The target, a bacterial DUF2283 domain-containing protein, has the sequence: MKSTRLTYDPEGDILYITFGQSTPATGYQLSDQILLRVNPQTQQAAGLMLSNFSIHLQENYDLPLPGLNEEPETKAHLLHILQTAPVNHFLQLTEDQQDVSARLRHPTLQEALVG

The starting design, a 94-residue minibinder, has the sequence: QELKATFEFDDKNLSHLYIFPANNQDAVELESDDGEVIRLLGVIRAKDSDGKYSVFALLSVKKGGKSSNKLVQVLESESEKISPSEVLRKAVSQ

This is the structural model for those sequences.
Amino acid sequence: MKSTRLTYDPEGDILYITFGQSTPATGYQLSDQILLRVNPQTQQAAGLMLSNFSIHLQENYDLPLPGLNEEPETKAHLLHILQTAPVNHFLQLTEDQQDVSARLRHPTLQEALVG
Amino acid sequence: QELKATFEFDDKNLSHLYIFPANNQDAVELESDDGEVIRLLGVIRAKDSDGKYSVFALLSVKKGGKSSNKLVQVLESESEKISPSEVLRKAVSQ
């Protein structure tokens, strides 16, 4: 049975997202504000850590992911994880040639909580 | 001092998860009788497989020049869509 857990730390302004049961995982620091955790046995997303979360909610801008280039042999796998569920429920990627950025996924008007 | 909020969803019951900012909406804040200014910073909304919603409001609470954030569950979400103003009002009244 899979579950997703959201934990918000107001002192750090950090949203922690855990996919499935909490297990040891490899951390990939994609940027100063985004850490992706991957289960080394299943090679599936185990979690996300999003720093400055309230700022991204208010301004929502593209954040470069230079960490993707630090391990070139894993880059394609990490991109696949980021572009599929469950991570793509939270992040939207933009690729400009070889540069990859992420922002919080904004729902369309038909998906949004709109008054 | 460090107050964390944790919410857990069963993936079978979580069919959609939306995060949207409040920054381009009407001013979405309230002032309480004791001088607190409470602003809605954003909403996390999840719909389970039964069509029931869980709604969480990220709030900024400002009093006396101090500001802190908190995440509050809006306990009774009856609508498929809910306005930011209604989210804020419900979150504060709980």

The binder's first strand pairs with the target strand that runs through Thr4, Leu6 and Tyr8. Other binder strands lie against target Tyr8, the helical residues Phe53, Ser54, Leu57 and Phe90, and the C-terminal stretch from Pro107 to Leu113. All structures and binding outcomes here are computed, not measured in experiments.

The first variant, N69F, ranks far lower than the starting design. Binder Asn69 hydrogen-bonds to target Tyr8 and Ser54, which a phenylalanine side chain cannot do. The variant has no reliable modelled placement, perhaps because a bulky ring suits this polar spot poorly.

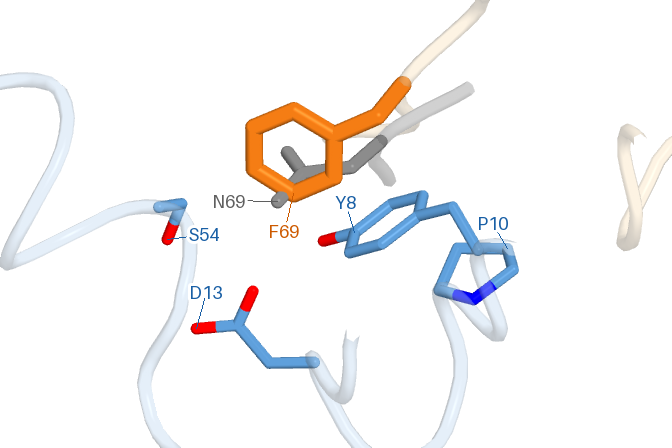
N69F near target Tyr8, Pro10, Asp13 and Ser54, with the old side chain gray, the new one orange and target residues blue. In every panel, a dashed line is a polar contact in that particular model; the description keeps to bonds found in a majority of the models.

K4Q+L58Y+L71I is predicted to bind far more weakly. Originally, binder Lys4 lies against target Thr7 and Asp9, Leu71 against Tyr8, and Leu58 among Tyr8, Phe53, Ser54 and Leu57. Tyrosine may overfill that last space, but the new pose is uncertain and the three effects cannot be separated.

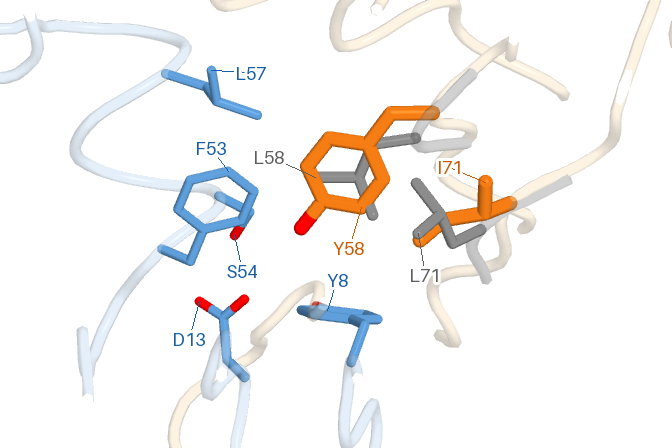
L58Y+L71I laid onto the earlier pose, with target Tyr8, Phe53, Ser54 and Leu57.

Y18A ranks higher and becomes the best design so far. Binder Tyr18, in the second strand, rests on target Pro107 and Glu111, whereas alanine makes no lasting contact. Lost contacts do not explain a gain, though removing the ring may give the target's C-terminal stretch room to settle.

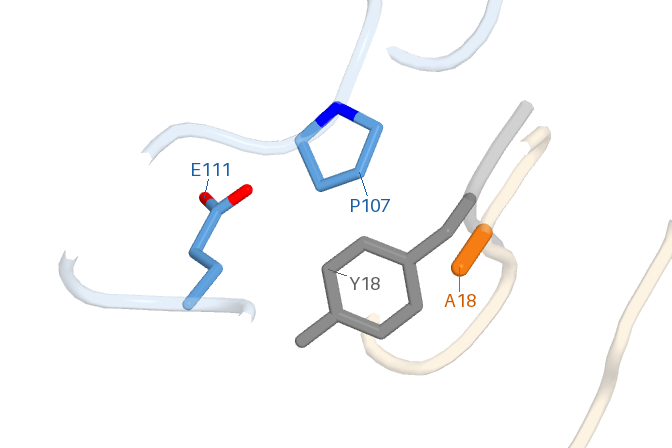
Y18A beside target Pro107 and Glu111.

With L17K+L58I, computed binding drops sharply. Binder Leu17 lies against target Phe90, so lysine would bring a charge to a hydrophobic surface, while isoleucine alters the shape facing target Tyr8 and Phe53. Either could be responsible, and the variant cannot be placed with confidence.

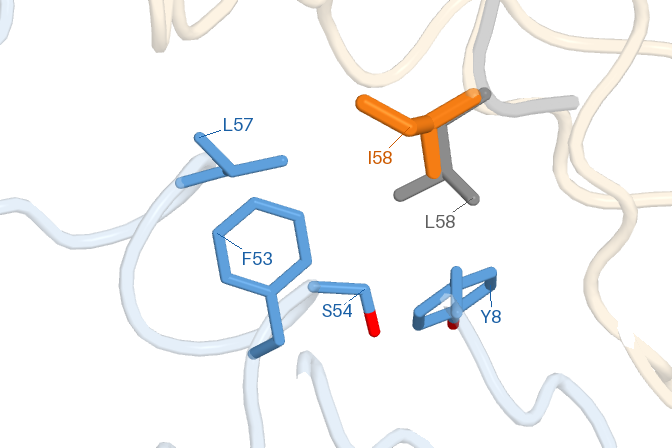
L58I among target Tyr8, Phe53, Ser54 and Leu57.

Q1G+P21G+N23P is predicted to bind more tightly, and all three substitutions are kept. Binder Pro21 rests on target His106, whereas Gly21 forms backbone hydrogen bonds with His106, Pro107 and Leu109. Glycine supplies the flexibility and amide hydrogen that proline lacks, a plausible source of the gain. However, binder Pro23 also gains contact with target Thr108 and Gly1 grazes Glu11, so the credit belongs to the set.

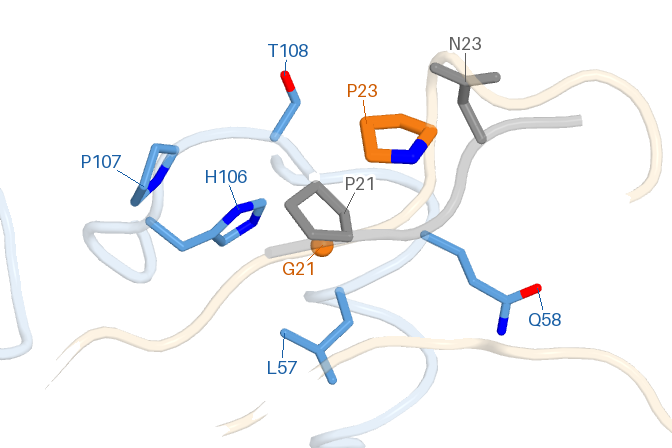
P21G+N23P with target Leu57, Gln58, His106, Pro107 and Thr108.

N69G is predicted to diminish binding greatly. Glycine gives up the hydrogen bonds to target Tyr8 and Ser54 and only brushes Pro10. Since both a large ring and the removal of the side chain fare badly, the binder probably depends on this asparagine's particular polar fit.

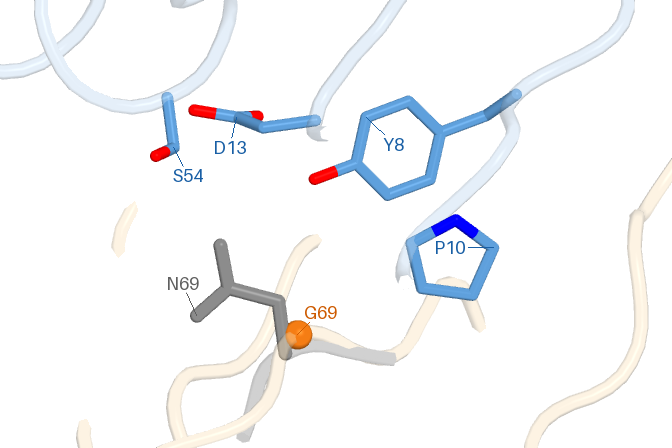
N69G near target Tyr8, Pro10, Asp13 and Ser54.

Computed binding goes up with E2L+H16E, and both are carried forward. Binder Leu2 retains the contact with target Pro10 and the backbone hydrogen bond to Glu11, and now also lies against Glu11. Removing a negative charge beside that glutamate may help. Binder Glu16 makes no steady contact, and binder Arg45 gains a hydrogen bond to the backbone of target Ala112, so the cause remains open.

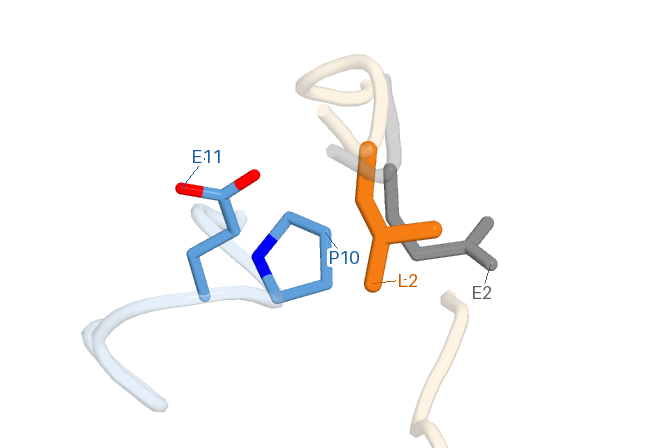
E2L beside target Pro10 and Glu11.

K4L+A5Q+D11T ranks lower than the best design so far. Binder Asp11, just past the first strand, hydrogen-bonds to target Lys2 and Thr4, while threonine hardly reaches Lys2. Binder Leu4 loses contact with target Thr7, and Gln5 keeps the backbone pairing with Tyr8. The change at position 11 is the most visible, but need not be the cause.

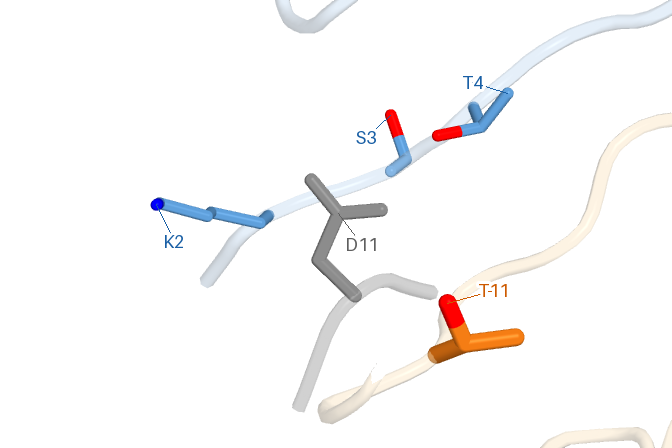
D11T beside target Lys2, Ser3 and Thr4.

Predicted binding is much weaker with F20K. Binder Phe20 lies against target Leu109 and Ala112, and lysine reaches both, plus Pro107. Contact alone is evidently not enough: this nonpolar patch probably suits an aromatic ring better than a flexible, charged chain.

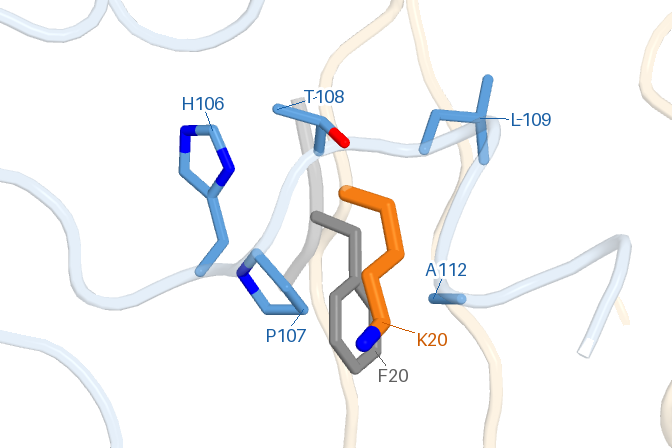
F20K with target Pro107, Leu109 and Ala112.

A5Q alone ranks lower. Its backbone hydrogen bond to target Tyr8 survives, although binder Arg45 loses its bond to target Ala112. The local contacts do not explain the decline, but this substitution could account for some or all of the loss with K4L+A5Q+D11T.

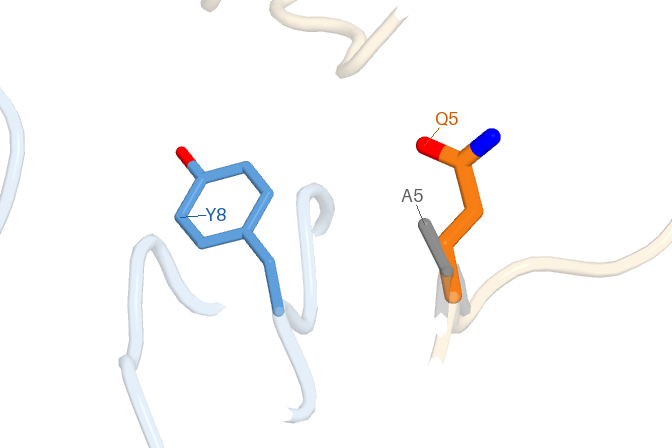
A5Q beside target Tyr8.

For F20Y+G21W+K81I, computed binding falls steeply. Binder Tyr20 adds contacts with target His106 and Pro107, and Trp21 spreads over Leu57, Asn60, Pro107 and Thr108 while staying bonded to Leu109. Binder position 81 remains marginal. The added bulk may strain a close fit, though the contacts themselves show no clear defect.

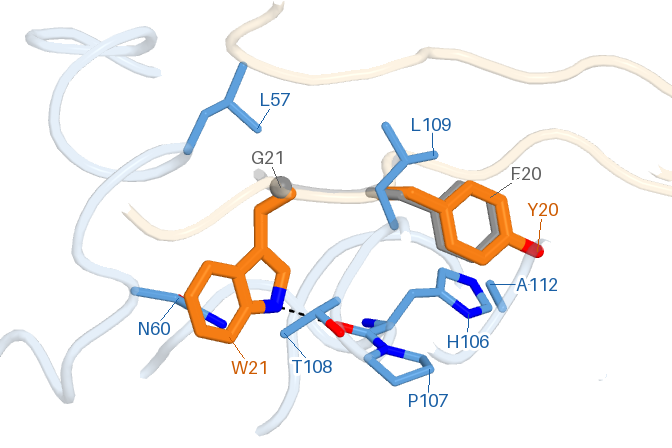
F20Y+G21W with target Leu57, Asn60, His106 to Leu109, and Ala112.

A5Y+K81M ranks far lower. Binder Tyr5 reaches target Pro10 and Met81 settles against Leu113, but binder Leu2 loses Pro10 and Leu58 loses Leu57. Together with A5Q, this suggests that position 5 prefers a small side chain, although K81M may contribute.

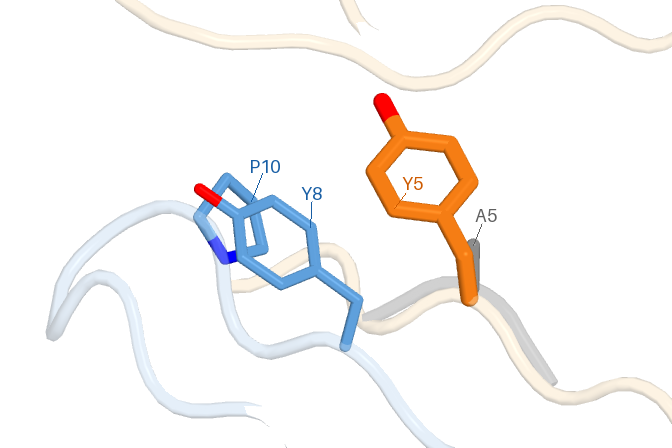
A5Y beside target Tyr8 and Pro10.

D11T+L14A is predicted to bind much more weakly. Binder Ala14 gains contact with target His89, but the hydrogen bonds of Asp11 to target Lys2 and Thr4 vanish, as does that of binder Glu8 to target Ser3. This end of the strand pairing appears to loosen. Both variants containing D11T lose ground, though neither isolates it.

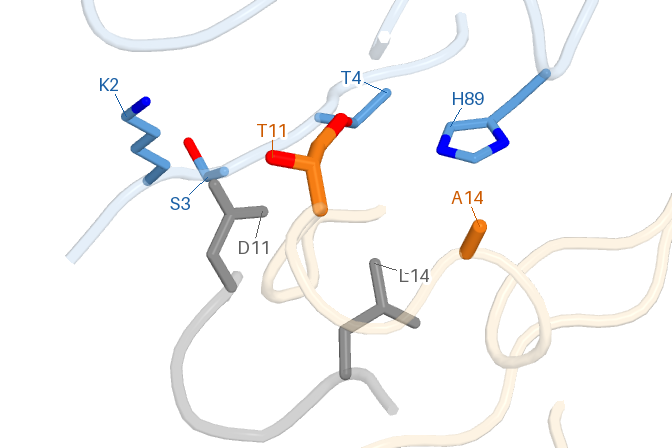
D11T+L14A with target Lys2, Ser3, Thr4 and His89, the old binder laid onto the new pose.

D26A+L71Y brings a large fall in computed binding. Binder position 26 loses only a glancing contact with target Thr108, and Tyr71 lies against target Tyr8 as leucine did. The larger ring may fit less well there, but the contacts do not settle the matter.

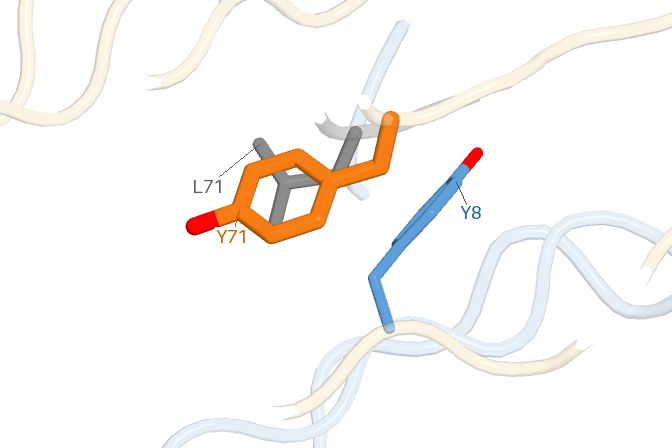
L71Y beside target Tyr8.

L2D+E31V leaves predicted binding about the same and is not kept. Binder Asp2 holds on to target Pro10 but loses Glu11, and position 31 makes no steady contact before or after. An acidic residue returns at no evident cost, which weakens the idea that charge removal explains the gain from E2L+H16E.

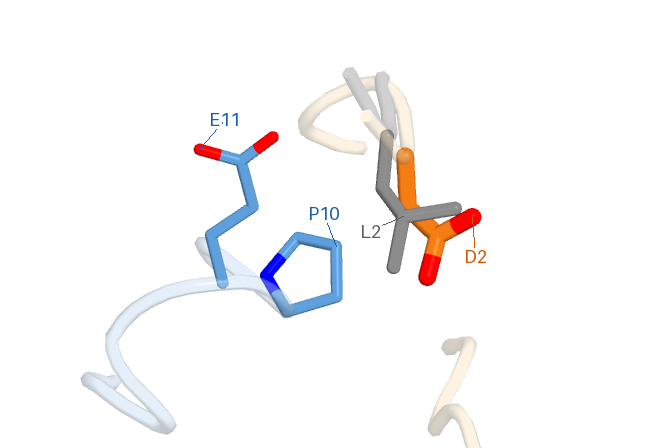
L2D beside target Pro10 and Glu11.

A22Y ranks far lower. Ala22, in a binder loop, forms a backbone hydrogen bond with target Leu57 and nestles against Leu109, whereas tyrosine only skims Leu57 and Gln58. Binder Gly21 and Leu40 also lose their hold on target Leu109, suggesting that the ring pushes the loop out of a tight space.

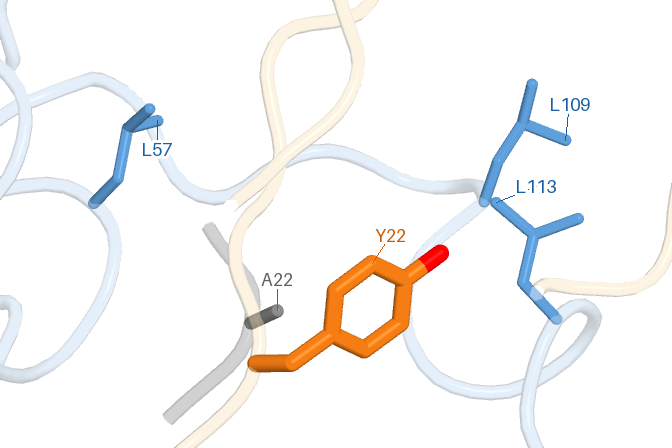
A22Y with target Leu57, Leu109 and Leu113.

L2R+L41I+E80M is predicted to diminish binding. Binder Ile41 extends its contact from target Gln58 to Ser54 and Leu57, and Met80 forms a backbone hydrogen bond with Val114. Against this, binder Arg2 scarcely meets target Pro10 and Glu11, and Leu58 loses Leu57. These losses may outweigh the gains, but no single substitution can be blamed.

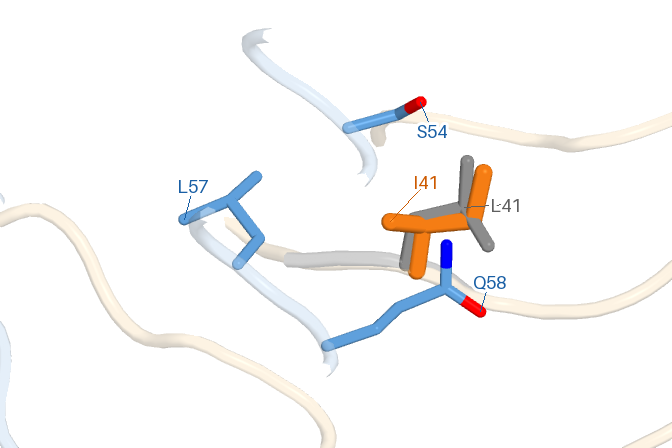
L41I beside target Ser54, Leu57 and Gln58.

The best design overall carries Q1G+E2L+H16E+Y18A+P21G+N23P, ranks far higher than the start and has a confidently modelled interface. Its sequence is: GLLKATFEFDDKNLSELAIFGAPNQDAVELESDDGEVIRLLGVIRAKDSDGKYSVFALLSVKKGGKSSNKLVQVLESESEKISPSEVLRKAVSQ

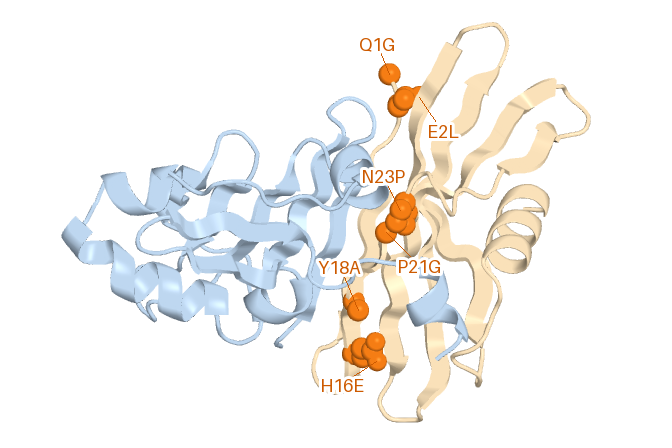
The final complex, with the target pale blue, the binder pale orange and side chains that differ from the start as orange spheres.

Against this target, the predictions favor a binder that pairs backbone to backbone with target Thr4, Leu6 and Tyr8. Binder Ala5, Phe7 and Phe9 provide this pairing, with a small side chain preferred at position 5 and Asp11 probably securing the end. Around target Tyr8 and Ser54, they favor the hydrogen-bonding binder Asn69, flanked by Leu58 and Leu71, while binder Leu17 and Ile19 give hydrophobic cover to target Phe90. The evidence for these leucines comes only from contacts and combined substitutions.

Along the target's C-terminal stretch, the predictions favor binder Phe20 against target Leu109 and Ala112, surrounded by the small Ala18, Gly21 and Ala22, which seem to let the backbones approach closely. They disfavor bulk at binder positions 5, 18, 22 and probably 21, a positive charge at position 20, and the loss of asparagine at position 69. A larger side chain that merely touches more of the target is no assurance of stronger predicted binding.